# Tracing substitutions in a minibinder for a HicA family toxin

The target is a type II toxin-antitoxin system HicA family toxin from a Syntrophaceae bacterium, possibly one domain of the full protein.

Target sequence: MQISLERGAMICNRFLVFSLPFLFPSGTLSYVNKKQRKTLADIYEKPTRCDVSWRAVESLFKAIGADIFEGRGSRVSVVFDQRVLDIHKPHPSGEMKKYAVEKIRDFLAVIGVKP

Starting sequence of the 67-residue minibinder: EIKKLVRRIIEKLGVSDGELYELLERFLESTKNEEFLKSIERMIDDFSKEDFREFIIKQLRRFLASQ

Backbone model:
Amino acid sequence: MQISLERGAMICNRFLVFSLPFLFPSGTLSYVNKKQRKTLADIYEKPTRCDVSWRAVESLFKAIGADIFEGRGSRVSVVFDQRVLDIHKPHPSGEMKKYAVEKIRDFLAVIGVKP
Amino acid sequence: EIKKLVRRIIEKLGVSDGELYELLERFLESTKNEEFLKSIERMIDDFSKEDFREFIIKQLRRFLASQ
Repeated sequence: MQISLERGAMICNRFLVFSLPFLFPSGTLSYVNKKQRKTLADIYEKPTRCDVSWRAVESLFKAIGADIFEGRGSRVSVVFDQRVLDIHKPHPSGEMKKYAVEKIRDFLAVIGVKP
Repeated sequence: EIKKLVRRIIEKLGVSDGELYELLERFLESTKNEEFLKSIERMIDDFSKEDFREFIIKQLRRFLASQ
């Protein structure tokens, strides 16, 4: 009988991420990786970039611990702590419309996630 | 307002249960975020029954865990 999660255990960084951004001042999340931090910085860059990929945005939201729900067609809803972002993911090009990047930036600011 | 939204949620889920009605009412009353309530209304229209159920179940589980 072994229930050892302490050693080498996955302290679920996603679970702690849910707590840390909400309880602490705005700032960069320590457990997002380098690519994800770059994506976060790119989203905040002005003028709004046109080369931010949906896959990068999706990866960032998952690391933050947001839930992603796909609707009809290209519709996506991102849910974090009773806040919902409704956007359209790009078609096969894979890059977000500037308008969508601006909505994502505003949403990240509201939930306290800044580069 | 809250009661109307609960009825819409139950209609979307296709399940009629007094305990669920009361739980949803308590959950929605506990939120102080009008924007979130409006988002739920949009989700009723935009999500499939299955996706909306997944969303609601997650919210209710989190609410119950917080009690």

The site lies mainly on target strands, where F69, V79 and V84 offer nonpolar surface and D67, R75 and D86 offer charges. Target Q82 sits in a loop. The binder meets this surface with helices 3 and 4 and nearby loops.

Every structure and binding effect here comes from a computer prediction, with nothing measured. Each design is made from, and compared with, the parent sequence, meaning the best one so far.

## Design 1: T31V

Binder T31, in a loop, hydrogen bonds to target Q82. What happens with valine in its place?

Result: The design is predicted to bind far better, and T31V enters the parent sequence. V31 rests against Q82. Valine is about the size of threonine but has a methyl group for its hydroxyl, so nonpolar packing seems to suit this spot better than the hydrogen bond.

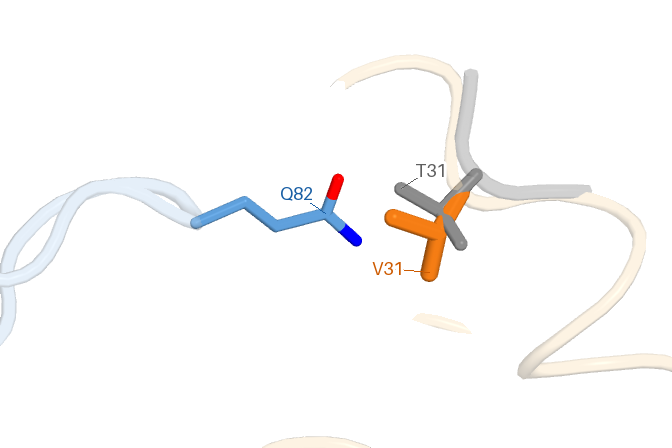
T31V beside target Q82, with the old binder overlaid on the new pose and the old side chain gray, the new one orange and target residues blue. The close-ups each come from a single predicted structure, whose polar contacts are dashed; the text counts only contacts that most of the models share.

## Design 2: S39N and F55K

Binder S39 in helix 3 touches target V84, while F55 in helix 4 lies against target F69 and V79. How do asparagine at 39 and lysine at 55 fare together?

Result: Predicted affinity decreases sharply, and both substitutions are dropped. The binder has no reliable placement on the target. A charge against nonpolar residues is a plausible cause, as is crowding at 39, but the two cannot be separated here.

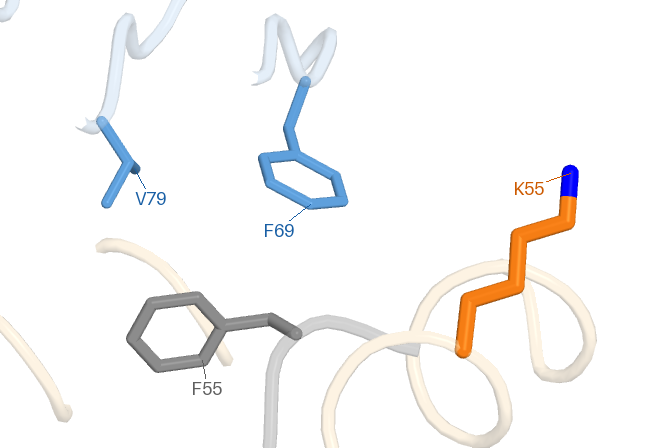
F55K with target F69 and V79, the variant superimposed on the earlier design's pose.

## Design 3: R62E

Binder R62 in helix 4 forms a salt bridge with target D67. What does reversing its charge do?

Result: This design is predicted to bind worse, so the parent sequence stands. E62 makes no lasting contact with the target. The salt bridge is gone, and the new carboxylate may be repelled by D67.

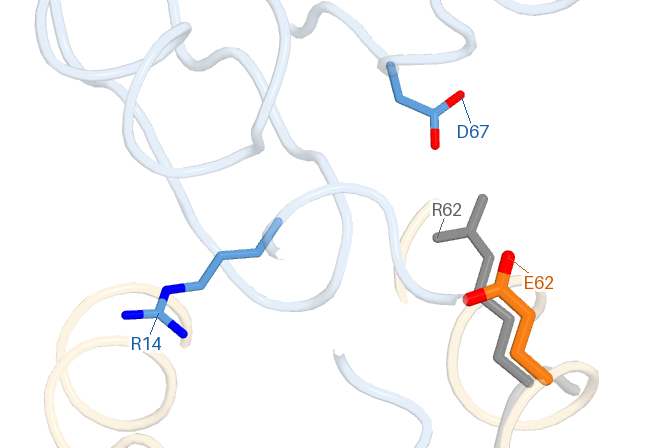
R62E with target R14 and D67.

## Design 4: F36I

The ring of binder F36, in helix 3, sits against target Q82 and V84. How does isoleucine compare?

Result: Predicted affinity falls steeply, and F36 stays. The model cannot settle on a bound arrangement. Isoleucine is also nonpolar, which suggests that the ring's reach or flat shape matters. Its branching near the backbone may also fit this helix poorly.

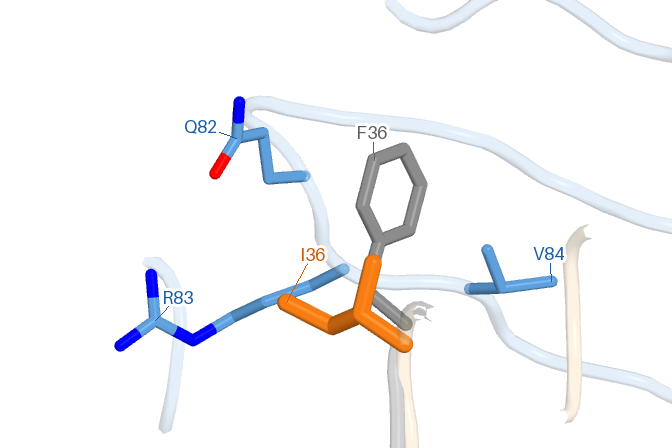
F36I near target Q82, R83 and V84, the variant placed on the earlier design's pose.

## Design 5: Q67R

Binder Q67, the last residue of the chain, has no consistent contact with the target. What is the effect of arginine there?

Result: Predicted affinity decreases, and the substitution is discarded. R67 finds no regular partner either, so the contacts do not explain the decline.

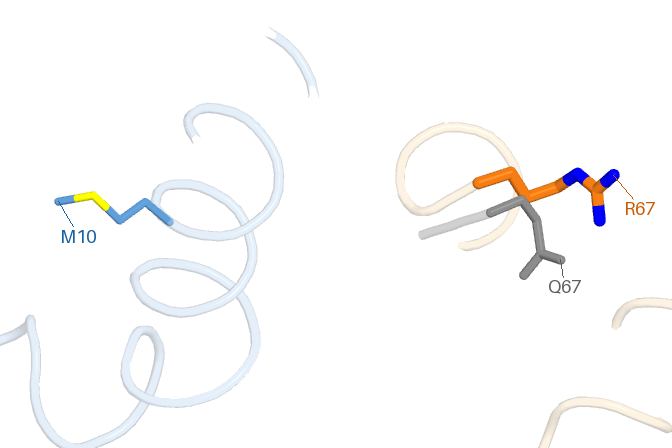
Binder substitution Q67R with target M10.

## Design 6: M43N and Q67W

Binder M43 in helix 3 leans on target V84, whereas binder Q67 has no stable partner. What follows when they become asparagine and tryptophan?

Result: The pair is predicted to bind much worse and is not kept. The binder's position becomes uncertain. Short, polar asparagine probably covers V84 poorly, though the tryptophan could share the blame.

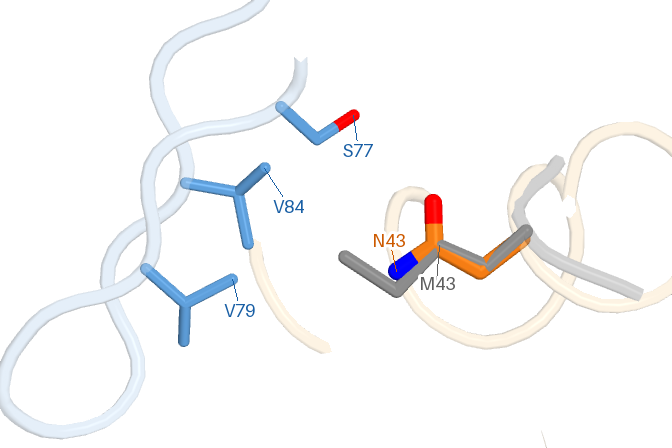
M43N with target S77, V79 and V84, the variant overlaid on the earlier design's pose.

## Design 7: R62A

Binder R62 still pairs with target D67. What if it is cut back to alanine?

Result: Predicted affinity increases, and R62A joins T31V in the parent sequence. A62 has no persistent target contact. Both alanine and glutamate give up the salt bridge, so the setback with R62E more likely reflects its negative charge. The contacts do not show why alanine beats arginine, although it does favor helices.

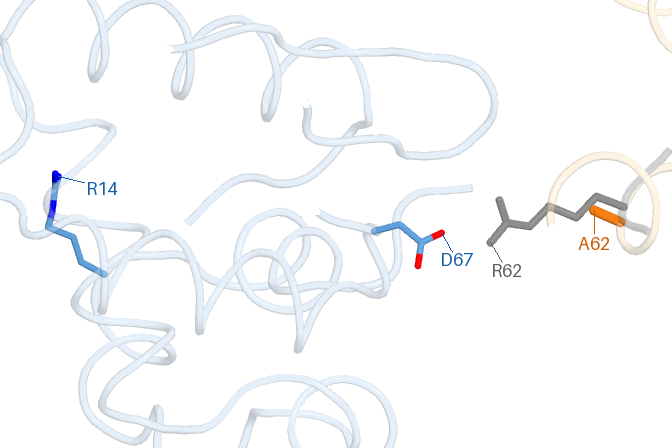
R62A with target R14 and D67.

## Design 8: K32I and N33L

In the loop before helix 3, binder K32 has no settled target contact, and N33 hydrogen bonds to the backbone of target Q82. How does the design respond to isoleucine at 32 and leucine at 33?

Result: A large decrease in predicted affinity leaves the parent sequence unchanged. No dependable complex emerges. Leucine's side chain cannot make that hydrogen bond, and two nonpolar residues may alter the loop, but neither substitution is tested alone.

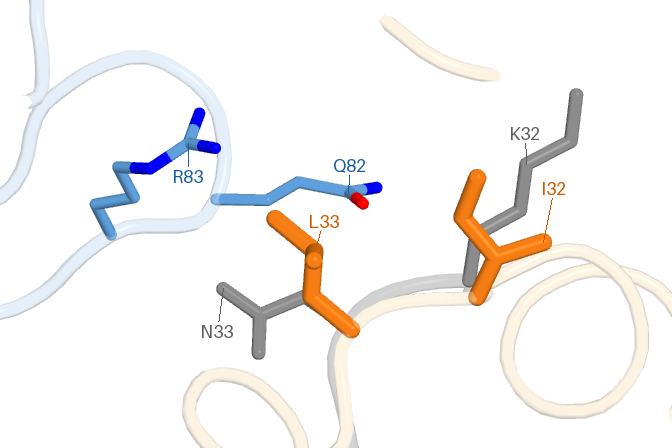
K32I and N33L near target Q82 and R83, the variant set on the earlier design's pose.

## Design 9: D51E and E54R

In helix 4, binder D51 only grazes target F69 and E70, while E54 lies against F69. What comes of glutamate at 51 and arginine at 54?

Result: The design is predicted to bind far better, and both substitutions pass into the parent sequence. E51 packs against F69 and E70 and hydrogen bonds to the E70 backbone. R54 keeps the F69 contact and hydrogen bonds to the backbone of target I68.

Elsewhere, binder D46 now touches target G71 and hydrogen bonds to the backbone of target R72, including a link from its own backbone. The longer side chains appear to reach the strand's free backbone groups and seat the binder more closely. The credit belongs to the pair.

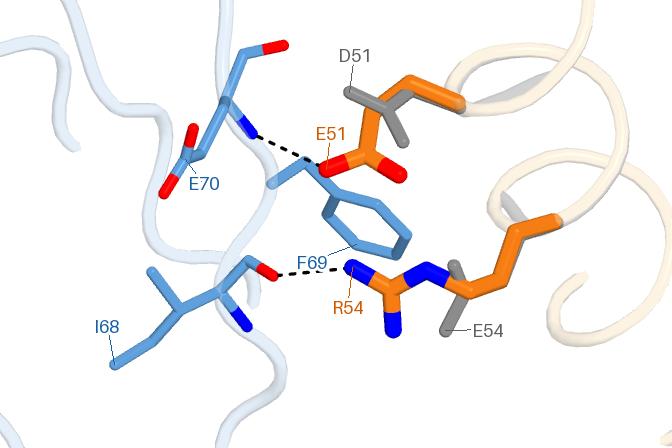
D51E and E54R with target I68, F69 and E70, the old binder superimposed on the new pose.

## Design 10: F47M

Binder F47, in the loop between helices 3 and 4, now contacts target F69, E70, G71 and S77. What does methionine do here?

Result: Predicted affinity is about the same, and the parent sequence retains F47. M47 touches only F69, and binder D46 loses a hydrogen bond to the target R72 backbone. Nonpolar cover for F69 may be most of what this position needs.

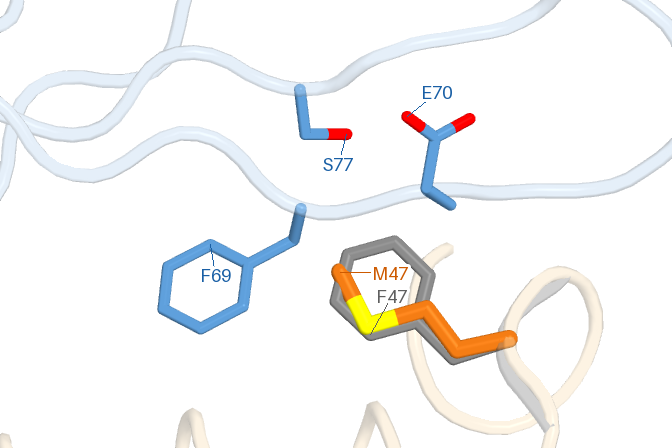
F47M with target F69, E70 and S77, the old binder overlaid on the new pose.

## Design 11: F55H

Binder F55 spans target F69 and V79. How does histidine's ring perform in that space?

Result: It is predicted to bind far worse, so F55 remains. The model gives no trustworthy docking position. Histidine is smaller and more polar, and probably makes a poor partner for these two hydrophobic side chains.

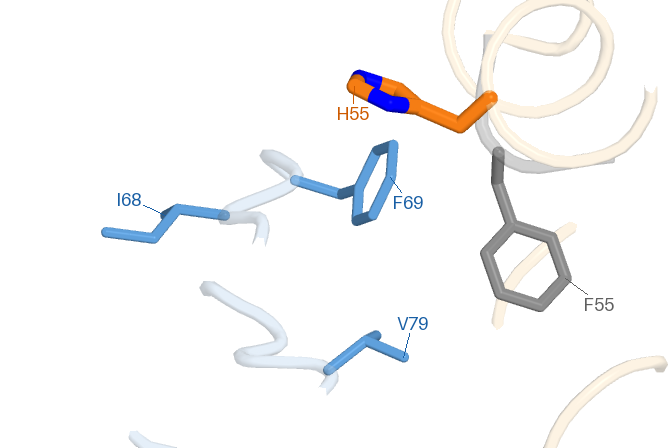
F55H near target I68, F69 and V79, the variant placed on the earlier design's pose.

## Design 12: S39K

The small binder residue S39 sits against target V84. What happens when it becomes lysine?

Result: Predicted affinity decreases greatly, and lysine is rejected. K39 still touches V84 and adds a salt bridge with target D86, but the binder shifts. Binder D46 loses its contact with target G71 and a hydrogen bond to the R72 backbone, and binder F47 leaves target E70.

The longer side chain seems to displace the binder at a cost the salt bridge cannot repay. A need for a small residue would also fit design 2, which included S39N.

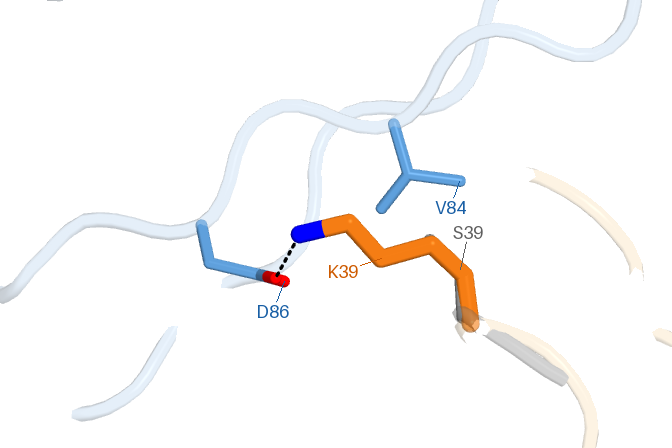
S39K with target V84 and D86.

## Design 13: D46H

Binder D46 in helix 3 touches target G71, hydrogen bonds to the R72 backbone and forms a salt bridge with target R75. How does histidine fare in this setting?

Result: The design is predicted to bind much worse, and D46 is kept. The bound geometry is no longer well defined. Histidine lacks the negative charge that complements R75, and its ring may be too bulky beside the target backbone.

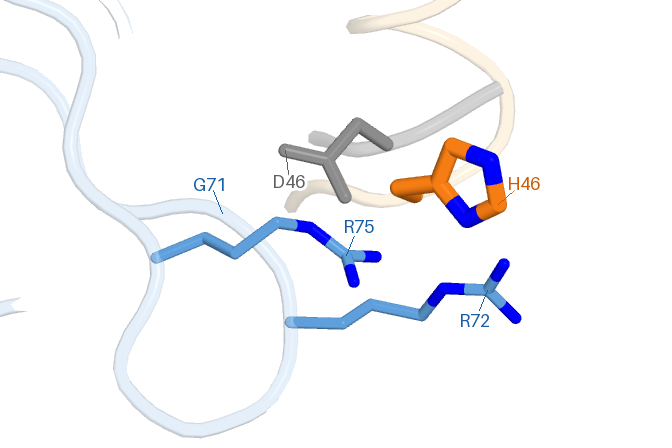
D46H with target G71, R72 and R75, the variant superimposed on the earlier design's pose.

## Design 14: F55W

Binder F55 continues to cover target F69 and V79. What is the effect of the larger tryptophan?

Result: Predicted affinity drops a long way, and the parent sequence holds. The binder cannot be placed with confidence. Tryptophan is aromatic and largely nonpolar, so its double ring may simply overfill the space.

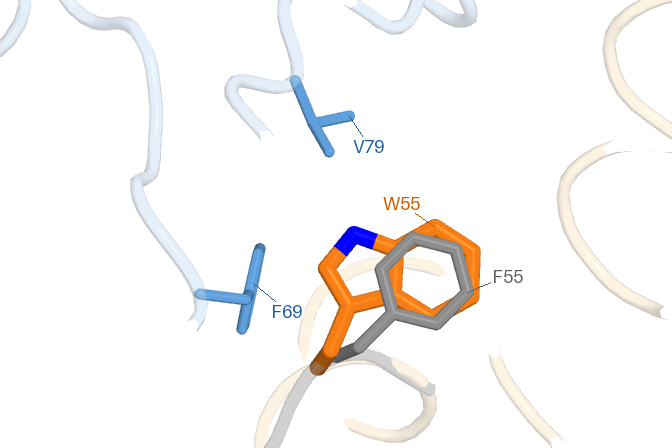
F55W with target F69 and V79, the variant set on the earlier design's pose.

## Design 15: F55M

How does flexible methionine compare with binder F55 against target F69 and V79?

Result: This design too is predicted to bind far worse and is set aside. Again no convincing complex forms. Together with histidine and tryptophan, it suggests that the position needs phenylalanine's combination of size, flatness and nonpolar surface.

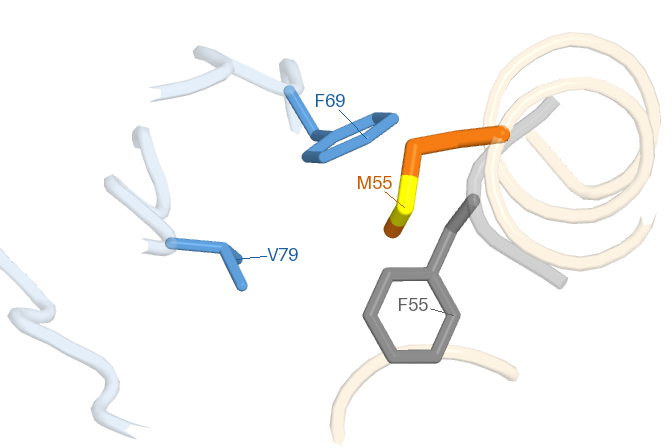
F55M with target F69 and V79, the variant overlaid on the earlier design's pose.

## Design 16: D45E and Q59M

Binder D45 in helix 3 brushes target R72, and Q59 in helix 4 only skims target V79 and Q82. What do glutamate at 45 and methionine at 59 bring?

Result: Predicted affinity is essentially unchanged, and neither substitution is adopted. E45 remains marginal to R72, while M59 packs against V79. Binder D46 loses a hydrogen bond to the R72 backbone, so a small gain and a small loss may cancel.

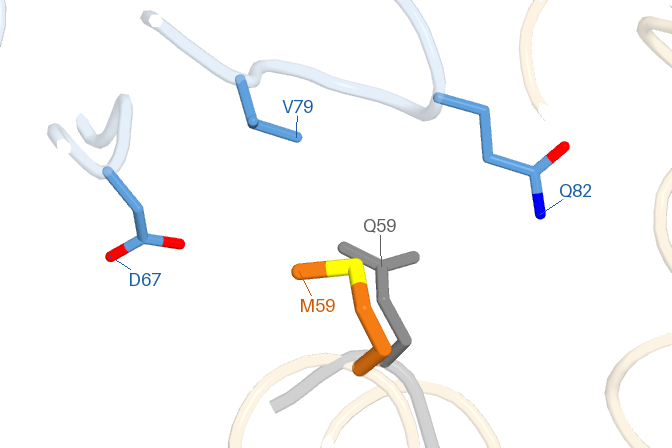
Q59M with target D67, V79 and Q82.

## Design 17: F27L and R42K

Binder F27 in helix 2 makes glancing contact with target Q82, and R42 in helix 3 forms a salt bridge with target D86. What happens with leucine at 27 and lysine at 42?

Result: The design is predicted to bind about as well as the parent sequence, which is retained. Neither new residue holds a target contact, and the binder moves. The D86 salt bridge appears dispensable, at least in this combination.

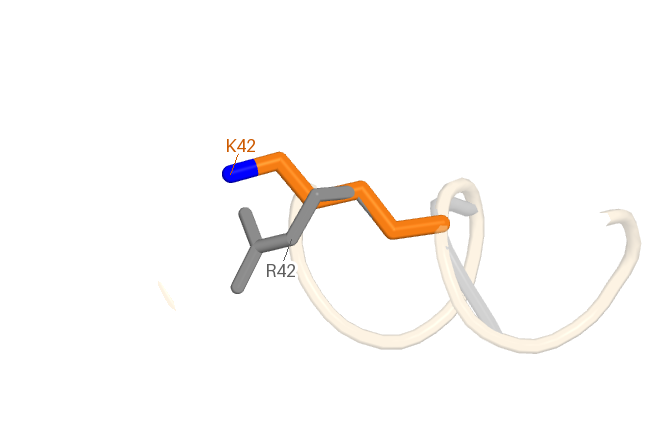
R42K, with the old binder superimposed on the new pose and no target residue near enough to draw.

## The resulting binder

The best design overall is design 9, which carries T31V, D51E, E54R and R62A. It is predicted to bind far better than the starting sequence, with a confidently modelled interface.

Final sequence: EIKKLVRRIIEKLGVSDGELYELLERFLESVKNEEFLKSIERMIDDFSKEEFRRFIIKQLRAFLASQ

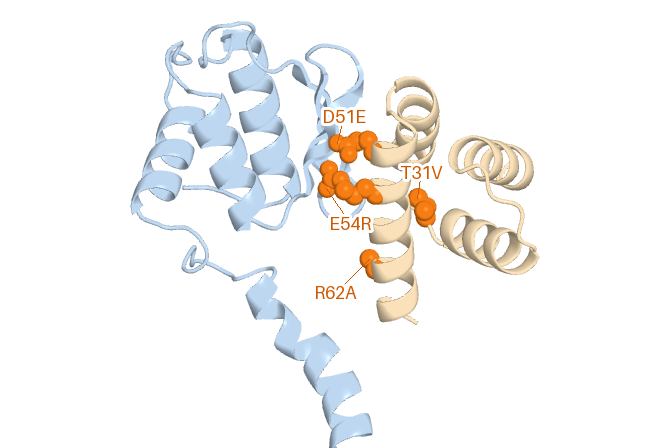
The whole final complex, with the target pale blue, the binder pale orange and side chains that differ from the start as orange spheres.

## What this target wants from a binder

The predictions favor a closely fitted nonpolar center. Binder F55 covers target F69 and V79, and F36 covers Q82 and V84, with every replacement tried at either position predicted to bind far worse. Valine is preferred to threonine at binder 31, beside Q82. Against V84, the predictions support a small residue at binder 39 and, less certainly, methionine at 43. Binder 47 accepts phenylalanine or methionine against F69.

Around this center, they favor polar groups that reach the target backbone: binder E51 and R54, as a pair, at E70 and I68, and D46 at R72, where its negative charge also meets R75. Binder K58 keeps a salt bridge with target D67, though it is never varied. Alanine is preferred at binder 62, and the salt bridge from 42 seems optional.

The predictions argue against changing the rings at binder 36 and 55, lysine at 39, histidine at 46, glutamate at 62, arginine at 67, and making 32 and 33 nonpolar together. At this site they appear to reward a good overall fit more than an extra salt bridge.